The target was a protein annotated as a nonstructural protein, 85 residues long in the form used here, which may be one domain of a larger chain.

Target sequence: MINEIYAIYDQATKAFVQFVPCMNERVANMTFEKLFKDKRLNVPMLYDYPNTFDVYCLGTFDDNTGIFENLPQHLLLLNFGSFAD

The site was a largely aromatic and nonpolar strand surface, with Phe16, Phe19, Pro21, Leu58, Phe61 and Phe68 prominent. Polar features lay at its margins: Lys14 on a strand, Asp63 in a loop, and a second loop running from Leu71 to His74.

The binder was a 93-residue minibinder.

Starting sequence: SRWRVTLVVAPVKMPVPGEPDVEYVLVFARARPVDGDDDPDPPRAFALRAGPDDGLSPAARLVLERAREDGRRTEFVLDDRDEVERFYDAIQS

Structure prediction before any mutation:
């Protein structure tokens, strides 16, 4: 199965801090909103400073072959500050 | 009942604007009950910094060592679902 790999980016530390496989972009949007609103993301400072955290799509992972294909440019999906309003 | 966790590892470079690419090892994990034909749990992914030494938990180190021996793939059988969650936490710790 092909999985899209999304990652939470911490702008302050310039590092990716958590990774989430999703079937597609629509699922990813719903998943991150639900995880944020249910406070299920164990990411330090995320709930205090949501505007400093982004989600990017990094590429695809085939869980049958173990091959990860990086996107030429990671695609911004969302910023967590958009859920805090 | 017992759970089978299958882990697949893949090297990944993460471009950061204005910085050199950071290298990670992506660990993709899927767990399912050993007995029965139940669907697996939703997959999980973790990133481990693939630097020389430093910061890898004993569980993460074991996963990487076992996966290297078995062609980037390894499996563990754990006693129950709580043990699976503790295993995931240990990998990330």
């Amino acid at each position: 199965m092909i999985n899209e790999i999304y990652a939470i980016y911490d702008q302050a530390t310039k590092a990716f801090v958590q990774f989430v496989p999703c079937m597609n972009e629509r699922v990813a949007n719903m998943t991150f909103e639900k995880l944020f609103k249910d406070k299920r993301l164990n990411v330090p400072m995320l709930y205090d400073y949501p505007n400093t955290f982004d989600v990017y799509c990094l590429g695809t992972f085939d869980d049958n072959t173990g091959i990860f294909e990086n996107l030429p440019q990671h695609l911004l999906l969302l910023n967590f500050g958009s859920f805090a309003d | 009942s017992r759970w089978r966790v299958t882990l697949v590892v893949a090297p990944v470079k993460m471009p950061v604007p204005g910085e050199p690419d950071v290298e990670y090892v992506l660990v993709f994990a899927r767990a399912r009950p050993v007995d029965g034909d139940d669907d697996p749990d939703p997959p999980r992914a973790f990133a481990l910094r693939a630097g020389p030494d430093d910061g890898l938990s004993p569980a993460a180190r074991l996963v990487l060592e076992r996966a290297r021996e078995d062609g980037r793939r390894t499996e563990f059988v754990l006693d129950d679902r709580d043990e699976v969650e503790r295993f995931y936490d240990a990998i990330q710790s």

In the starting model, binder strand 1 placed Val8 on target Phe61, Val12 on Phe68, and Met14 on Phe16, Phe19 and Leu58. Binder Phe28, Ala45 and Ala47 covered more of the nonpolar surface, while Glu19 and Arg30 formed salt bridges with target Lys14 and Asp63. All structures were predicted, and every binding outcome below was likewise computed from interface scores on those predictions, not measured; whether any candidate truly binds is unknown. Each candidate was compared with the incumbent, the best design up to that point.

## Candidate 1: p.Arg73His

Introduced into this binder, p.Arg73His was a predicted setback for binding, and the starting design remained the incumbent. Arg73, on binder strand 4, had used its side chain to hydrogen-bond to the backbone of target Asp63 and Asn64. The histidine was not placed with confidence, so its own contacts cannot be described. A likely reason is that histidine is shorter and less reliably charged than arginine, and so less suited to a site beside an aspartate.

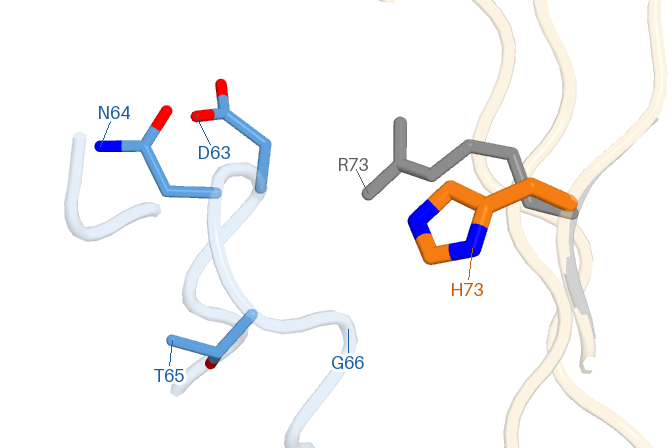
Close-up of p.Arg73His, with the old side chain in gray, the new one in orange, and target residues Asp63, Asn64, Thr65 and Gly66 in blue. In every panel, a dashed line is a polar contact in that particular model; the text goes by what most predictions agree on, which may be fewer bonds.

## Candidate 2: p.Ala10Asn

With p.Ala10Asn in the binder, the complex was predicted to be far less stable, and the incumbent was retained. Ala10 sat on strand 1, making only slight contact with target Phe61, Gly66 and Phe68. The model gave no reliable position for the asparagine. The substitution put a larger, polar amide where a small nonpolar side chain had faced two phenylalanines, which probably suited that surface poorly.

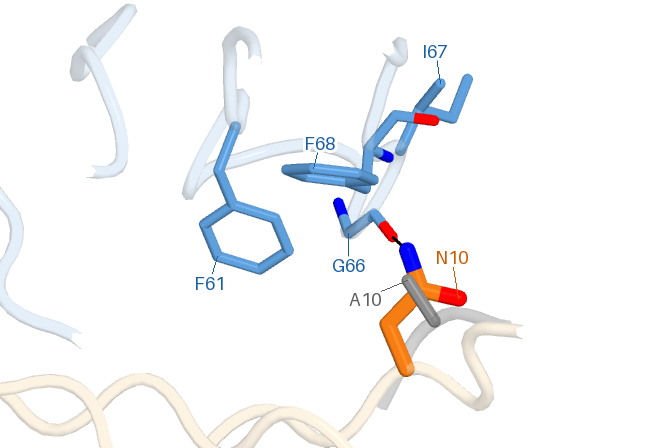
Close-up of p.Ala10Asn with target residues Phe61, Gly66, Ile67 and Phe68.

## Candidate 3: p.Ala45Leu

Adding p.Ala45Leu was expected to make binding weaker, so the incumbent stood. Ala45, on strand 3, had packed against target Phe19 and Pro21. Leucine is also nonpolar, so polarity does not account for the result. Its greater bulk may have been hard to accommodate, although the side chain's uncertain placement leaves this open.

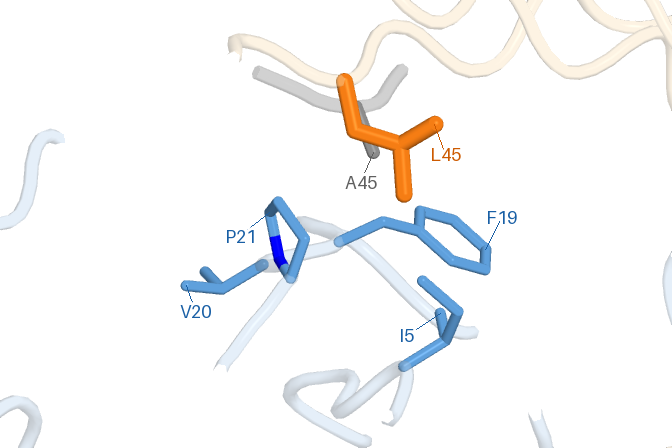
Close-up of p.Ala45Leu with target residues Ile5, Phe19, Val20 and Pro21.

## Candidate 4: p.Ala45Asp

Predicted affinity after p.Ala45Asp stood below that of the incumbent, which was kept. The same alanine, resting on target Phe19 and Pro21, was this time exchanged for a charged residue. The aspartate also lacked a dependable modelled position. A negative charge gains little from a phenylalanine and a proline, which probably contributed to the loss.

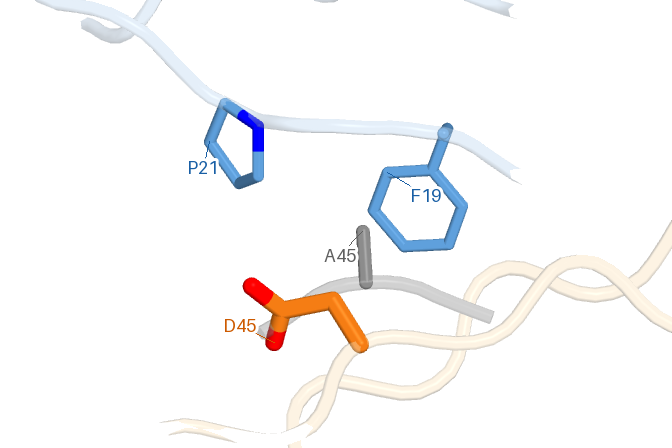
Close-up of p.Ala45Asp with target residues Phe19 and Pro21.

## Candidate 5: p.Val8Tyr

Introduced into this binder, p.Val8Tyr was a predicted improvement for binding, and the candidate became the new incumbent. Val8, on strand 1, had packed on target Phe61 alone. Tyr8 kept that contact, added Gly66, and hydrogen-bonded through its side chain to the backbone of Asp63. Elsewhere, binder Tyr24 gained packing on target Phe19 while Met14 lost it. The gain plausibly came from tyrosine pairing a broad aromatic ring with a polar hydroxyl, at a place where the target offered both a phenylalanine and a polar backbone.

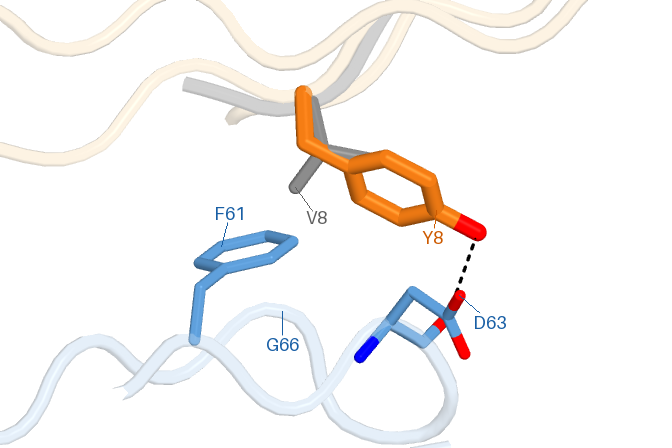
Close-up of p.Val8Tyr with target residues Phe61, Asp63 and Gly66.

## Candidate 6: p.Phe46Leu

With p.Phe46Leu in place, the complex was predicted to be less stable, and the Tyr8 design remained the incumbent. Phe46, on strand 3, had only grazed target Phe19, and Leu46 made no steady contact with the target. The larger changes lay elsewhere: binder Tyr24 lost its packing on target Phe16 and Phe19 and its hydrogen bond to the backbone of Phe16, while Met14 regained Phe19. Phe46 may therefore have mattered mainly through its influence on neighboring binder residues, though the contacts do not prove it.

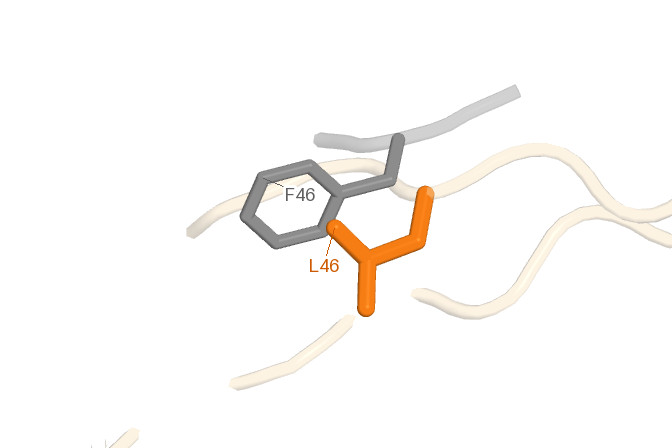
Close-up of p.Phe46Leu, with no target residue close enough to be drawn.

## Candidate 7: p.Pro43Glu

Adding p.Pro43Glu was expected to make binding much weaker, and the incumbent was unchanged. Pro43 lay in a binder loop and packed on target Pro21, one nonpolar ring against another. The glutamate could not be placed confidently. Replacing a compact nonpolar residue with a charged one probably sacrificed that contact without a clear polar partner in return.

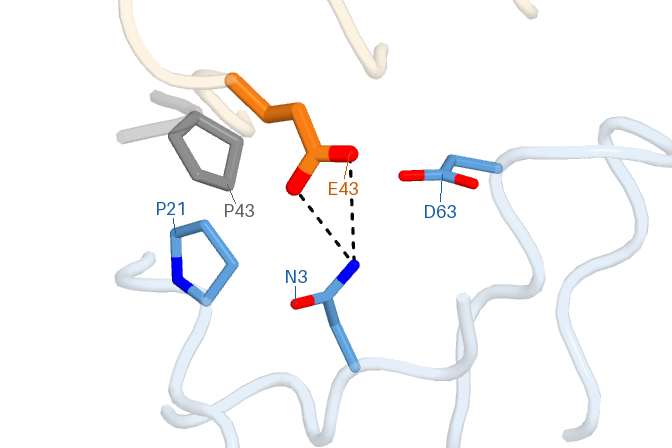
Close-up of p.Pro43Glu with target residues Asn3, Pro21 and Asp63.

## Candidate 8: p.Arg30Glu

Predicted affinity after p.Arg30Glu stood below that of the incumbent, which was retained. On strand 2, Arg30 had formed a salt bridge with target Asp63. Glu30 still lay against Asp63, but now with like charge facing like. Binder Val12 also lost its packing on target Phe68. Electrostatic repulsion in place of attraction is the likeliest explanation.

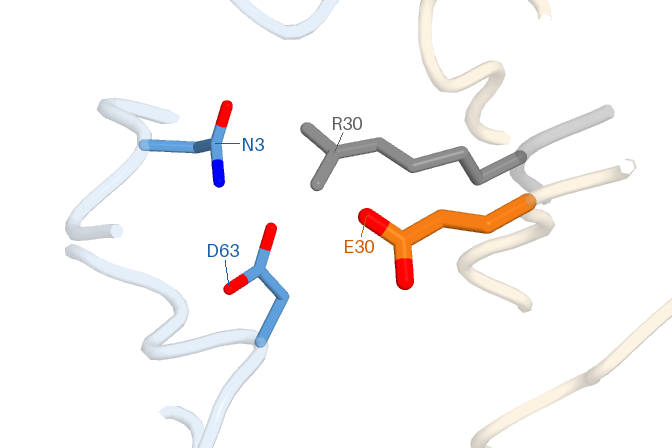
Close-up of p.Arg30Glu with target residues Asn3 and Asp63.

## Candidate 9: p.Pro15Lys

Introduced into this binder, p.Pro15Lys was a large predicted improvement for binding, and the candidate became the new incumbent, carrying both Tyr8 and Lys15. Pro15, in the loop after strand 1, had made only slight contact with target Phe16 and His74. Lys15 packed on Pro72, Gln73 and His74, and its backbone hydrogen-bonded with that of His74. Nearby, the backbone of Lys13 gained a hydrogen bond to His74, Met14 packed on Tyr9, and Val16 packed on Phe16. Lysine's longer side chain probably offered the target loop more surface than proline could.

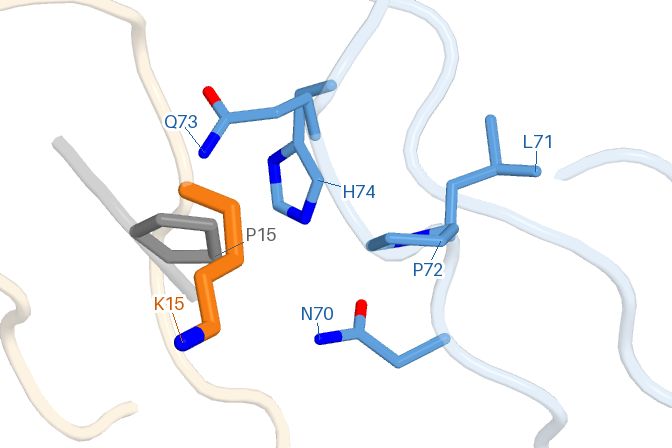
Close-up of p.Pro15Lys with target residues Asn70, Leu71, Pro72, Gln73 and His74.

## Candidate 10: p.Val12Ala

With p.Val12Ala in the binder, the complex was predicted to be less stable, and the incumbent was kept. Val12, on strand 1, packed on target Phe68, and Ala12 still did so. Around it, however, Lys13 lost its backbone hydrogen bond to His74, Met14 lost Tyr9, and Lys15 lost its packing on Gln73. Alanine's smaller nonpolar surface probably filled the space beside Phe68 less well.

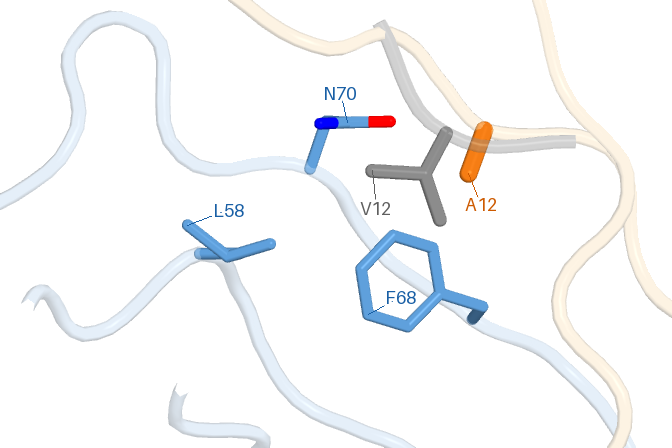
Close-up of p.Val12Ala with target residues Leu58, Phe68 and Asn70.

## Candidate 11: p.Tyr8Val

Adding p.Tyr8Val, which restored the original residue while keeping Lys15, was expected to make binding much weaker. The incumbent kept its tyrosine. Val8 still packed on target Phe61 but lost Gly66 and the hydrogen bond to the backbone of Asp63. The backbone of Lys13 also lost its bonds to Asn70 and His74, and Met14 exchanged Tyr9 for Leu58. The smaller, wholly nonpolar valine could not replace the tyrosine's combined aromatic and polar contacts, which probably explains much of the drop.

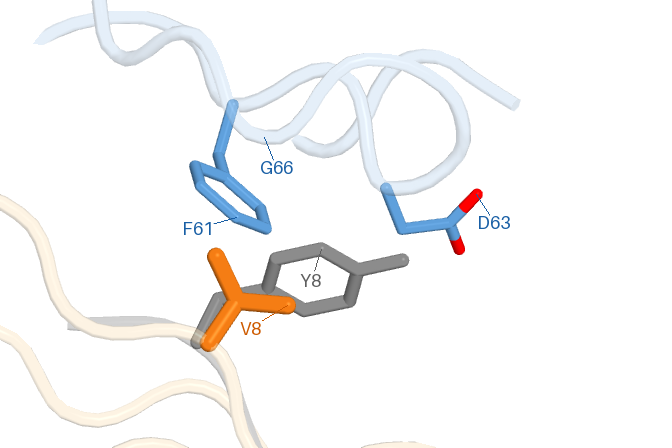
Close-up of p.Tyr8Val with target residues Phe61, Asp63 and Gly66.

## Candidate 12: p.Asp38Glu

Predicted affinity after p.Asp38Glu stood about level with that of the incumbent, which was not replaced. Residue 38 lay in a binder loop with no steady target contact before or after the substitution. Both side chains are negatively charged and differ mainly in length, so little change would be expected so far from the target.

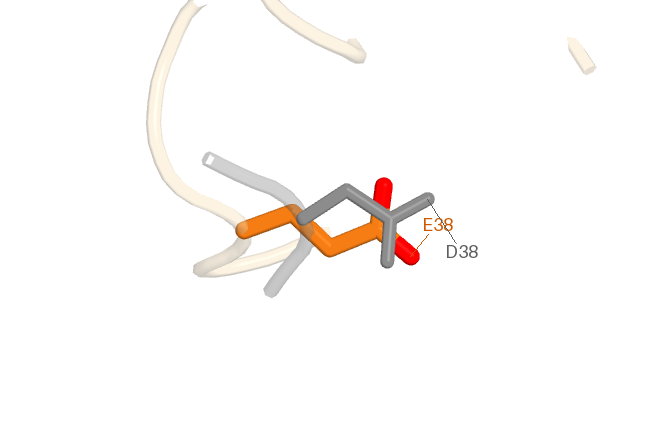
Close-up of p.Asp38Glu, with no target residue close enough to be drawn.

## Candidate 13: p.Glu19Asp

Introduced into this binder, p.Glu19Asp was a large predicted setback for binding, and the incumbent was retained. Glu19, in a loop, had packed on target Lys14 and formed a salt bridge with it. Asp19 preserved the salt bridge and gained a hydrogen bond to Tyr9, but no longer packed on Lys14. Lys13 lost its backbone bond to Asn70, and Lys15 lost Pro72 and Gln73. Charge alone was evidently not enough in the model; the shorter side chain may have been the difficulty.

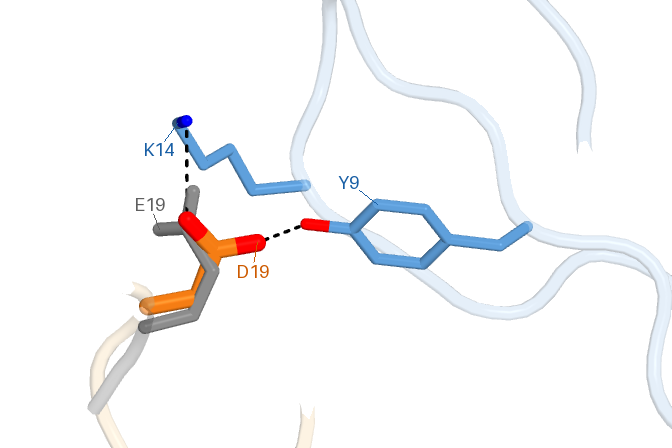
Close-up of p.Glu19Asp with target residues Tyr9 and Lys14.

## Candidate 14: p.Tyr24His

With p.Tyr24His in place, the complex was predicted to be far less stable, so the incumbent stood. Tyr24, on strand 2, had packed on target Phe16 and Phe19 and hydrogen-bonded to the backbone of Phe16. His24 kept the hydrogen bond and the Phe16 contact and touched Ala15, but lost Phe19. Lys13 and Lys15 also lost contacts with His74 and Gln73, respectively. Histidine's smaller, more polar ring was probably a poorer match for the paired phenylalanines.

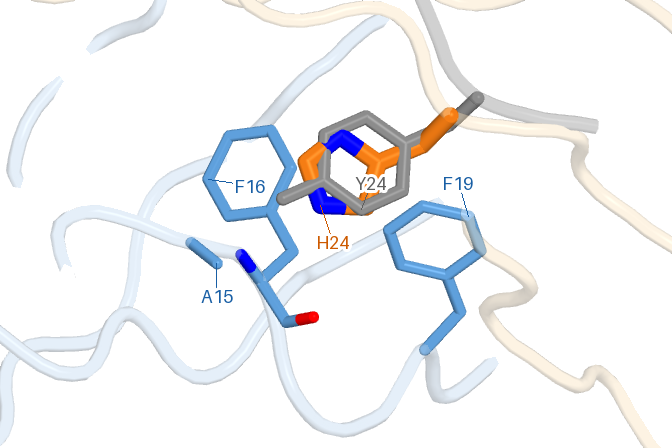
Close-up of p.Tyr24His with target residues Ala15, Phe16 and Phe19.

## Candidate 15: p.Glu19His

Adding p.Glu19His was expected to make binding weaker, and the incumbent remained. His19 still packed on target Lys14, but the salt bridge was gone. Lys15 also lost its packing on Pro72 and Gln73, and its hydrogen bonding with His74 was altered. Histidine lacks glutamate's negative charge, a probable disadvantage opposite a lysine.

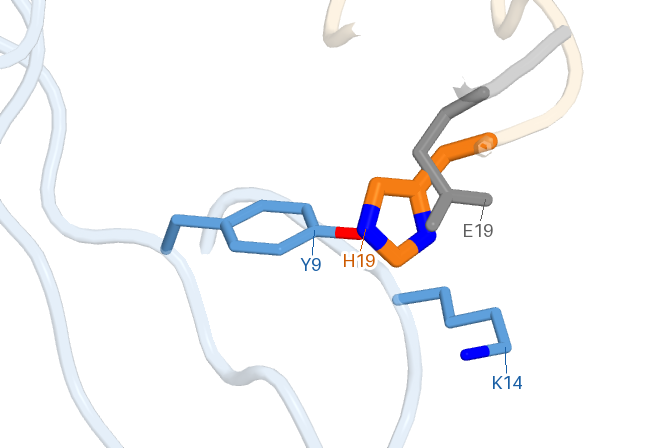
Close-up of p.Glu19His with target residues Tyr9 and Lys14.

## Candidate 16: p.Glu19Ile

Predicted affinity after p.Glu19Ile stood far below that of the incumbent, which was kept. Ile19 packed on target Tyr9 and gave up both contacts with Lys14. Val16 gained His74, but Lys13 lost its backbone bond to that residue, and Lys15 lost Pro72 and Gln73. An uncharged side chain could not answer the lysine's charge, which probably outweighed the new nonpolar contact.

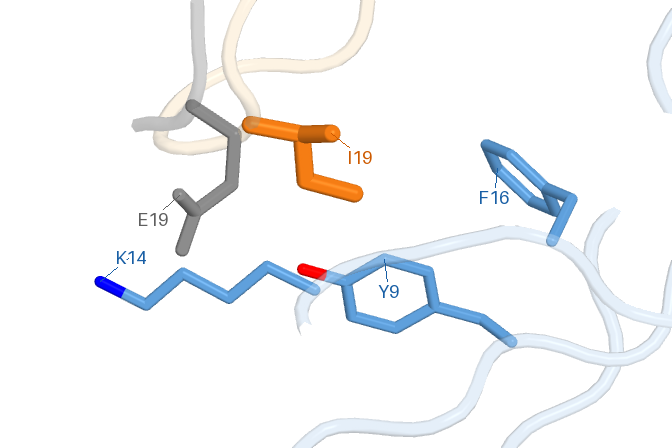
Close-up of p.Glu19Ile with target residues Tyr9, Lys14 and Phe16.

## Overall best design

The best design was the incumbent from candidate 9, which differed from the start by p.Val8Tyr/p.Pro15Lys. It was predicted to bind far better than the starting design, through an interface modelled with confidence.

Final sequence: SRWRVTLYVAPVKMKVPGEPDVEYVLVFARARPVDGDDDPDPPRAFALRAGPDDGLSPAARLVLERAREDGRRTEFVLDDRDEVERFYDAIQS

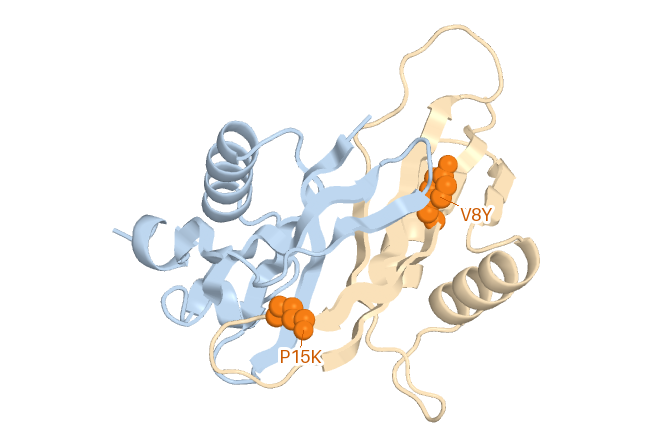
The whole final complex, with the target in pale blue, the binder in pale orange, and the side chains that differ from the start as orange spheres.

## What this target wants from a binder

The predictions favored a nonpolar center with well-matched polar contacts around it. At position 8, tyrosine was preferred to valine in both backgrounds tested, serving target Phe61 and the backbone of Asp63 together. Position 24 also favored tyrosine, against Phe16 and Phe19. Position 12 favored valine over the smaller alanine beside Phe68.

Small or compact nonpolar residues were favored at positions 10, 43 and 45. Asparagine at 10, glutamate at 43, and either leucine or aspartate at 45 were all predicted to be worse, so both added bulk and added charge warrant caution there.

At the margins, charge and length both appeared to matter. Arginine at position 30 suited Asp63, whereas glutamate did not. Glutamate at 19 suited Lys14 better than aspartate, histidine or isoleucine, and since aspartate kept the salt bridge, matching the charge alone was insufficient. Lysine at 15 was strongly preferred to proline along the Pro72 to His74 loop. Arginine at 73 was preferred to histidine in the starting design, though its contacts did not appear in the final interface.

Two positions without firm target contacts behaved differently: Phe46 was preferred to leucine, while position 38 tolerated aspartate or glutamate. Distance from the target therefore did not by itself make a position safe to change.